# Tuning a minibinder against a JAB domain-containing protein

The target, a JAB domain-containing protein: MNPLRLSARARADLLRARAQAQSAEACGLLVGLRSVDESLVLRAVRVRNRATGERFSLCPGGWMRVERAARRQGLDVLGPWHSHPDQPAIPSQRDLAHGWHERPNLIVGTDGIRGWCDQRELPVRPA

The starting design, an 82-residue minibinder: SEEVESLKRELGSLLETLGERLAPVARAVREGASDEVEDEAIAAARSTGRQAWEVILQLAAQGAKDAMARGVDTIADHIDLD

Predicted structure:
Amino acid sequence: MNPLRLSARARADLLRARAQAQSAEACGLLVGLRSVDESLVLRAVRVRNRATGERFSLCPGGWMRVERAARRQGLDVLGPWHSHPDQPAIPSQRDLAHGWHERPNLIVGTDGIRGWCDQRELPVRPA
Amino acid sequence: SEEVESLKRELGSLLETLGERLAPVARAVREGASDEVEDEAIAAARSTGRQAWEVILQLAAQGAKDAMARGVDTIADHIDLD
Repeated sequence: MNPLRLSARARADLLRARAQAQSAEACGLLVGLRSVDESLVLRAVRVRNRATGERFSLCPGGWMRVERAARRQGLDVLGPWHSHPDQPAIPSQRDLAHGWHERPNLIVGTDGIRGWCDQRELPVRPA
Repeated sequence: SEEVESLKRELGSLLETLGERLAPVARAVREGASDEVEDEAIAAARSTGRQAWEVILQLAAQGAKDAMARGVDTIADHIDLD
């Protein structure tokens, strides 16, 4: 799984979404460009969370809209993201059970923004 | 260095091309005409965007971090996901 470069706009997207969700989990999709060496996260698009409480589930309609908009602009949907309002950016057992396999996942938590492929942490660098 | 300046010129050309290729696509999407976006136009935008990202990575490898950040921001200026 390739390392991620996080644009300033995508970083701001993630931090804003976490702040706006307060005690709930925000979630969404990462849109950007893949490459052989590093993938670029250009934006983190928020999608309605179907779940309540301390979990997340991406609204399928919102997911499809983001996929279509990205495809028509020649962009890739790299993977999902979600926020932890009160915990570090480490995947829970629920996150691992319901996460996207073999895709980068970003979590924004109390210790910042961290990337994961299943249980393996991925480097996330500024772009 | 001459290599960095050559990469910056290449990036500038790619970003200009990207903007030209994406402006009508983004307009069509906003106006509800996205079904009329041709596959060739999508493929061209994708190819240009990926080439621009590869040049940005080469600039980063040469230590040109300001040029990387500006290039990424310019790519982001051309897209609309709202």

The target site combines a strand surface carrying Leu33, Leu40 and Leu42 with a helical stretch containing Arg71, Arg72 and Gln73. Arg9 and Asp76 offer further charges. The binder meets this site with three helices and a C-terminal loop.

Every structure and outcome here is a computational prediction, with no laboratory measurement behind it. Each trial mutates the incumbent, the best design so far, and is judged against it. Mutations always refer to binder residues.

## Trial 1: Arg50→Glu, Trp53→Asn, Asp73→Glu

This variant is predicted to bind far worse. Glu50 gives up arginine's salt bridge to target Asp76. The small Asn53 keeps only target Leu33 and Leu40 from tryptophan's broad footprint, and Glu73 trades a salt bridge with target Arg9 for backbone hydrogen bonds. Any of these losses could contribute.

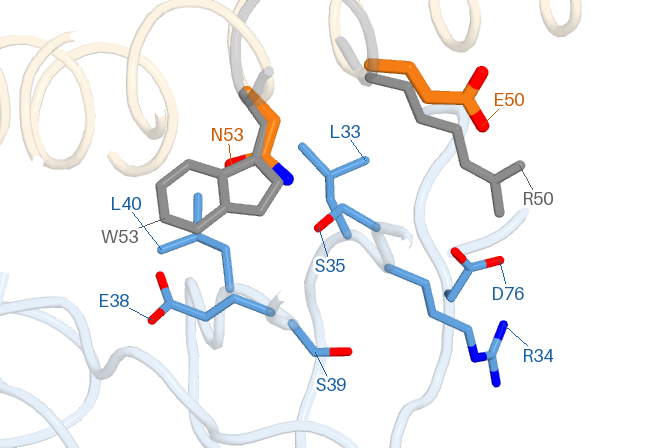
Trp53→Asn and Arg50→Glu near target Leu33, Leu40 and Asp76, with old side chains gray, new ones orange and target residues blue. The close-ups each come from a single predicted structure, whose polar contacts are dashed; some don't hold up in repeat predictions, and the text doesn't count them.

## Trial 2: Asp35→Ser, Arg46→Phe, Leu57→His

Predicted binding is again far worse, and no reliable binding arrangement emerges. In the incumbent, Asp35 pairs with target Arg72, Arg46 pairs with target Asp76, and Leu57 rests against target Glu38. Removing both charged partners is a plausible cause, though the mutations cannot be separated.

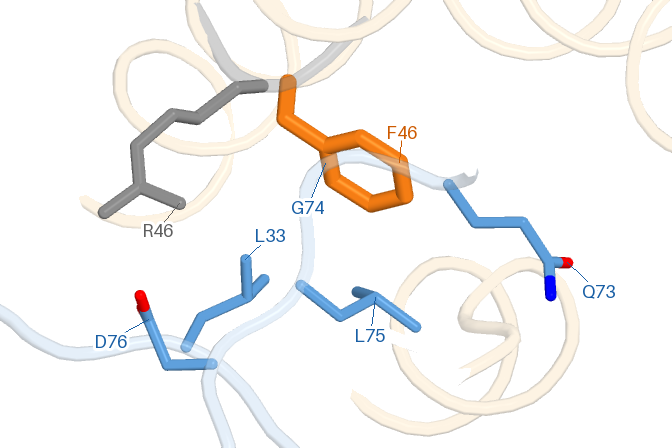
Arg46→Phe, overlaid on the incumbent's pose, near target Gly74 and Asp76.

## Trial 3: Arg50→Met, Ile79→His

The pair is predicted to bind far worse, with its placement uncertain. Methionine cannot reproduce Arg50's salt bridge to target Asp76. Histidine puts a polar ring where Ile79 nestles against target Leu42 and Leu75, probably a poor match for these greasy neighbors.

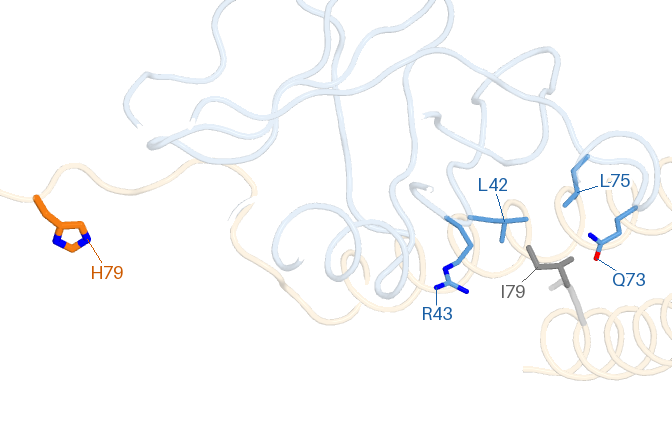
Ile79→His, overlaid on the incumbent's pose, near target Leu42 and Leu75.

## Trial 4: Asp80→Ser, Leu81→Thr

These loop mutations leave the design predicted to bind far worse, without a dependable pose. Asp80 hydrogen-bonds to target Gln73 through its backbone, which serine could also do. Suspicion therefore falls more on threonine, which is shorter and more polar than the leucine covering target Val31, Arg43, Val45 and Ala69.

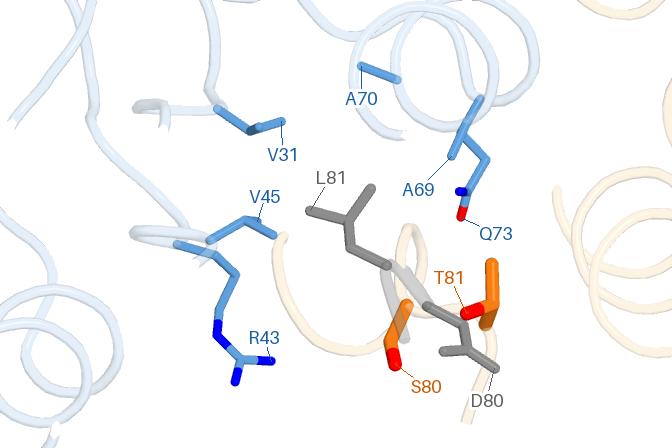
Leu81→Thr and Asp80→Ser, overlaid on the incumbent's pose, near target Val31, Val45 and Gln73.

## Trial 5: Val29→Ala, Asp77→Glu

The variant is predicted to bind worse. Position 29 only grazes target Arg72 with either side chain. Glu77 retains its charge but loses the salt bridge to target Arg9, suggesting that length matters. Binder Ser34 and Asp35 also let go of target Arg72.

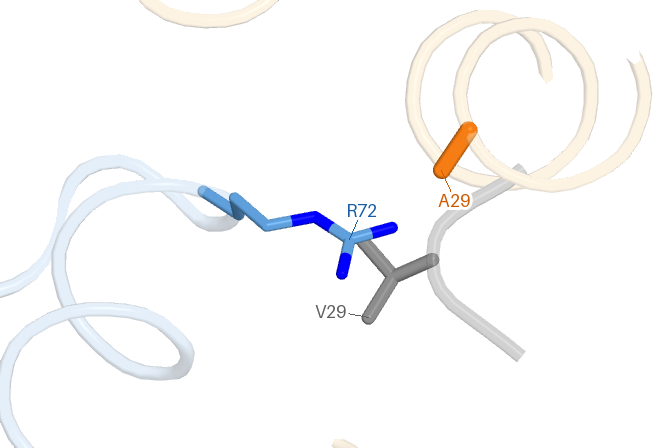
Val29→Ala beside target Arg72, with the old binder overlaid on the new pose.

## Trial 6: Ala26→Gln, Met68→Asp, Asp80→Tyr

Far worse binding is predicted, and the binder's position is unresolved. Met68 lies against target Ala127, a nonpolar contact that aspartate is ill suited to make. The other mutations add bulk where Ala26 and Asp80 flank target Gln73, so crowding is another possibility.

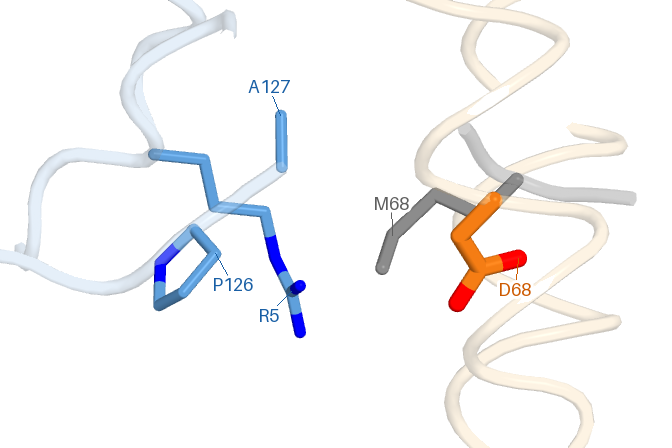
Met68→Asp near target Arg5, Pro126 and Ala127.

## Trial 7: Ile42→Val, Asp80→Asn

This design is predicted to bind better and becomes the incumbent. The smaller Val42 stays against target Arg72 but leaves Arg71, while Asn80 preserves the backbone hydrogen bond to target Gln73 and sheds a negative charge. The contacts do not explain the gain, and both mutations carry forward.

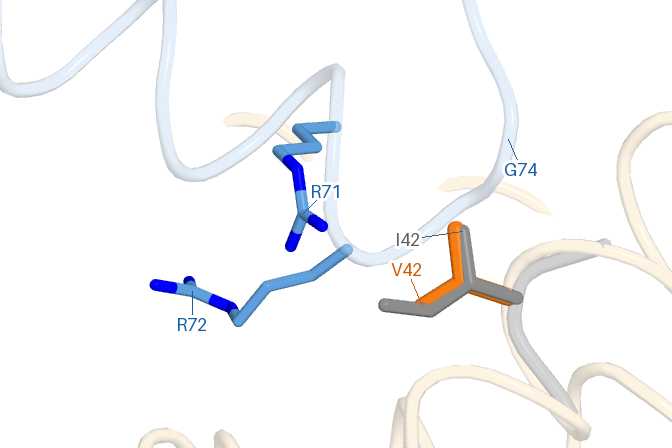
Ile42→Val near target Arg71, Arg72 and Gly74.

## Trial 8: Leu22→Gln, Arg50→Lys, Ala69→Gly

The prediction is far worse binding, with no trustworthy pose. Glutamine makes Leu22's contact with target Gln73 more polar, and lysine shortens the side chain that reaches target Asp76. Ala69 only brushes target Ala127, but glycine could destabilize the binder's third helix. The cause remains open.

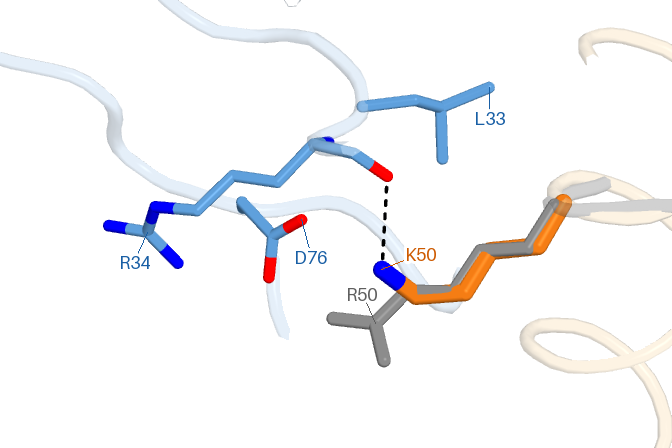
Arg50→Lys near target Leu33, Arg34 and Asp76.

## Trial 9: Ala23→Ser, Ala76→Asn

Together these are predicted to bind better, and both enter the incumbent. Position 23 has no lasting target contact before or after. Asn76 keeps alanine's contact with target Arg9, reaches target Leu42 and hydrogen-bonds to its backbone. An amide suits an exposed strand backbone, making Asn76 the likelier contributor. Elsewhere, binder Glu38 gains salt bridges to target Arg71 and Arg72.

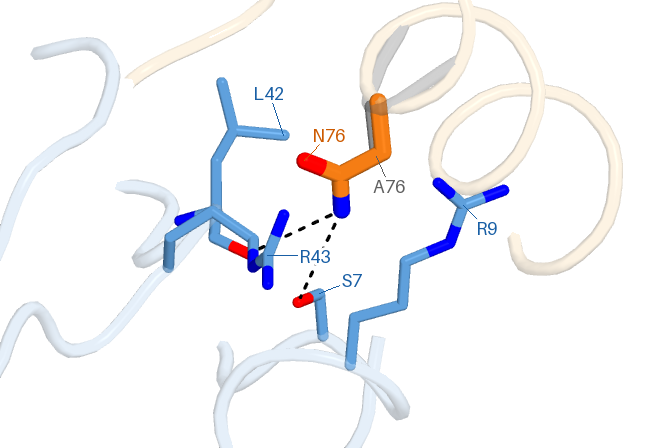
Ala76→Asn near target Ser7, Arg9 and Leu42.

## Trial 10: Arg30→Gln, Arg50→Lys

Predicted binding is about the same, so the incumbent stays. Position 30 makes no steady target contact either way. Lys50 loses the salt bridge to target Asp76 but also eases an unfavorable approach to positively charged target Arg34, and these effects may cancel.

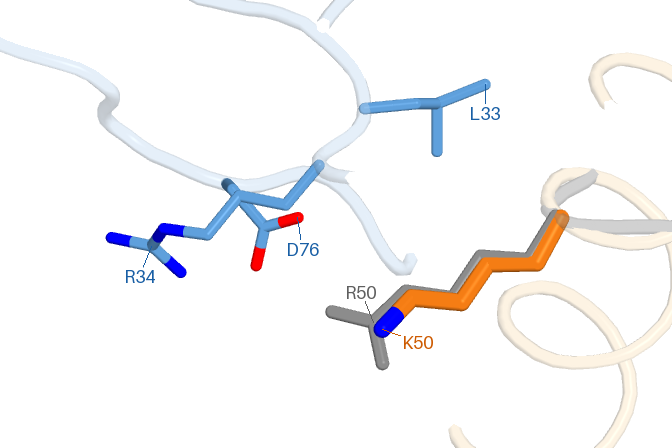
Arg50→Lys beside target Arg34 and Asp76.

## Trial 11: Glu40→Arg, Arg50→Lys

This variant is also predicted to bind about as well as the incumbent, and is set aside. Neither residue at position 40 engages the target. Here Lys50 does pair with target Asp76. Similar outcomes with and without that bridge suggest it matters little, and that lysine alone does not explain trial 8.

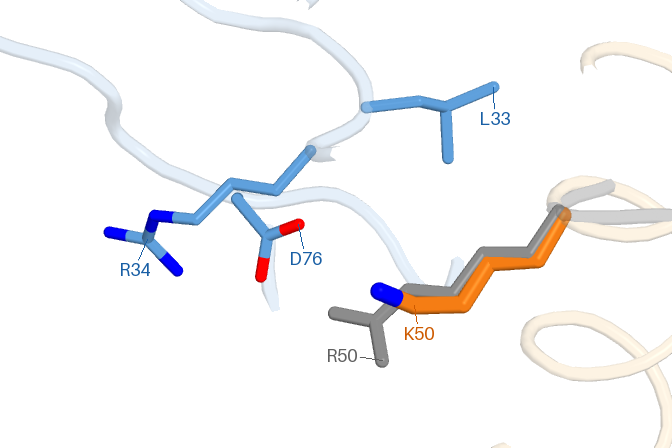
Arg50→Lys with target Leu33, Arg34 and Asp76.

## Trial 12: Leu22→Arg, Gly49→Leu, Ala69→Ser

The result is predicted to bind worse. Arg22 adds hydrogen bonds to target Gln73, Leu49 settles against target Leu33 and Gly74, and Ser69 remains peripheral. However, binder Glu38 and Asp73 lose their salt bridges to target Arg71 and Arg9, respectively. The added bulk may shift the binder, so local gains come at a cost elsewhere.

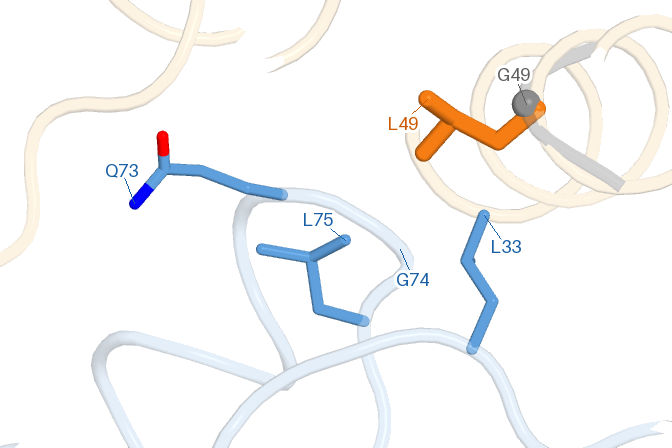
Gly49→Leu near target Leu33, Gly74 and Leu75.

## Trial 13: Leu57→Phe, Ile79→Met, Leu81→Arg

This combination is predicted to bind far worse and finds no convincing placement. Phe57 adds bulk beside target Glu38, and Met79 replaces the branched side chain lying on target Leu42 and Leu75. Arg81 brings positive charge to a largely nonpolar patch beside target Arg43, the most obvious chemical mismatch.

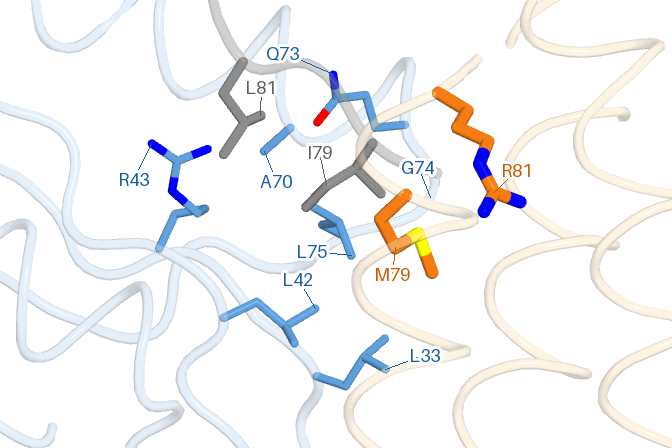
Ile79→Met and Leu81→Arg near target Leu42, Arg43 and Leu75.

## Trial 14: Trp53→Ile, Asp77→Gln

Worse binding is predicted. Like asparagine earlier, Ile53 touches only target Leu33 and Leu40, losing tryptophan's wider coverage and its hydrogen bond to the backbone of target Glu38. Gln77 no longer holds target Arg9, and binder Asp73 releases it too. New hydrogen bonds elsewhere apparently fail to compensate.

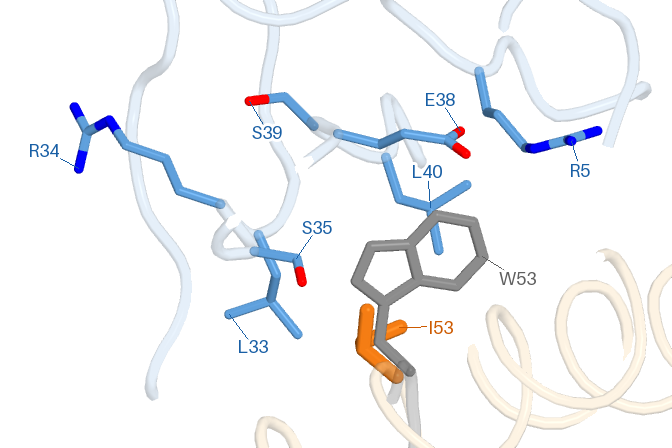
Trp53→Ile near target Leu33, Glu38 and Leu40.

## Trial 15: Val72→Ile, Asp77→Asn

Predicted binding is essentially unchanged, and the incumbent stands. Ile72 meets the same target residues as valine: Ser7, Leu40 and Ala127. Asn77 replaces the salt bridge to target Arg9 with a hydrogen bond. Since the longer glutamate and glutamine both lost this contact, length may matter more than charge.

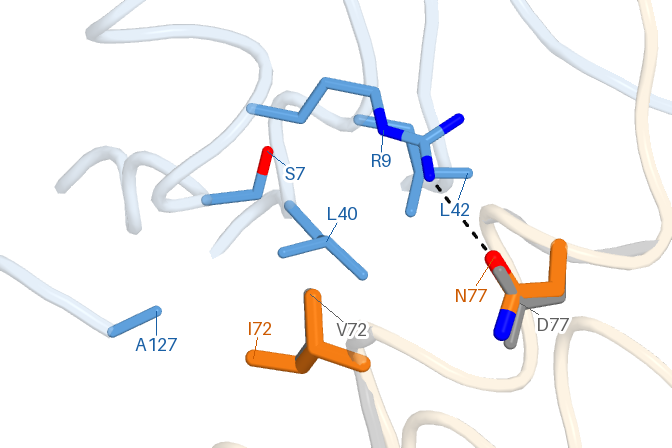
Val72→Ile and Asp77→Asn near target Ser7, Arg9 and Leu40.

## Trial 16: Pro24→Ala, Arg50→Lys, Trp53→Tyr

The variant is predicted to bind better and takes over as incumbent with all three mutations. Tyr53 leaves target Arg5 but spreads across target Leu33, Arg34, Ser35, Glu38, Ser39 and Leu40, hydrogen-bonding to Glu38 and the Leu40 backbone. A ring with a hydroxyl suits this mixed surface.

Lys50 makes only glancing contact and appeared neutral in trials 10 and 11. Tyrosine is thus a likely contributor, although Ala24, which has no steady target contact, could help by replacing a proline within the first helix.

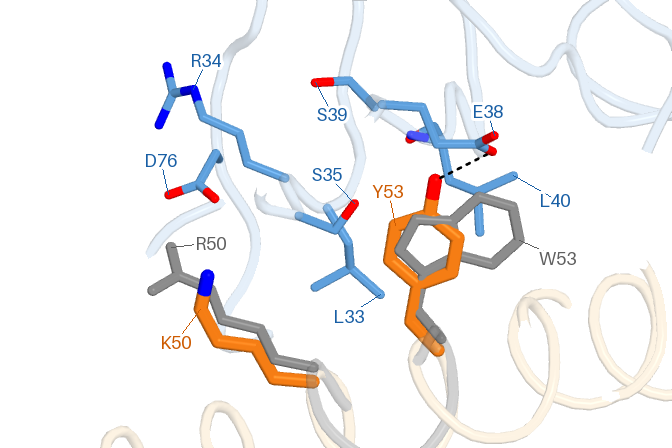
Trp53→Tyr and Arg50→Lys near target Leu33, Glu38, Leu40 and Asp76.

## Trial 17: Arg46→Tyr, Asp73→Glu, Asn76→Tyr

This design is predicted to bind far worse, and its pose is uncertain. Tyr46 cannot form the salt bridge to target Asp76, and Glu73 lengthens a partner of target Arg9. Tyr76 puts a large ring where asparagine hydrogen-bonds with target Ser7, Arg9 and Leu42. Each could disrupt an established contact.

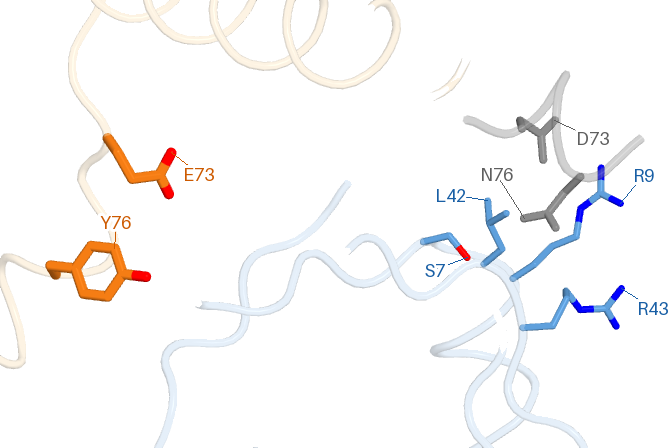
Asn76→Tyr and Asp73→Glu, overlaid on the incumbent's pose, near target Ser7, Arg9 and Leu42.

## The final design

The best design comes from trial 16: SEEVESLKRELGSLLETLGERLSAVARAVREGASDEVEDEAVAAARSTGKQAYEVILQLAAQGAKDAMARGVDTINDHINLD

It carries Ala23→Ser, Pro24→Ala, Ile42→Val, Arg50→Lys, Trp53→Tyr, Ala76→Asn and Asp80→Asn. It is predicted to bind far better than the starting design, with a confidently modelled interface.

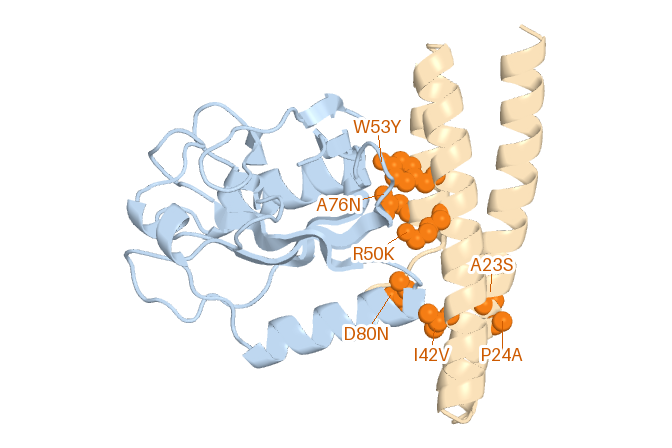
The final complex, with the target pale blue, the binder pale orange and side chains that differ from the start as orange spheres.

## What this target wants from a binder

Because mutations arrived in groups, individual preferences are inferences. Along the target's strands, the predictions favor an aromatic hydrogen-bonder at binder position 53, especially tyrosine, and a compact amide at 76. They favor nonpolar side chains at binder positions 68, 72, 75, 79 and 81, which cover target Ala127, Leu40, Leu42, Leu75 and Val31.

Around this core, the favored design matches charges. Binder Glu38 and Asp39 meet the target's Arg71–Arg72 patch, supported by Val25, Val29 and Val42. Binder Arg46 pairs with target Asp76, while Asp73 and Asp77 hold target Arg9. Asparagine appears acceptable at binder position 77, as does lysine at 50.

The predictions discourage small side chains at binder position 53, longer ones at 73 and 77, aromatic replacements for Arg46, and polar or charged replacements for Ile79 and Leu81. They also caution against adding bulk for a new contact when it may cost existing salt bridges.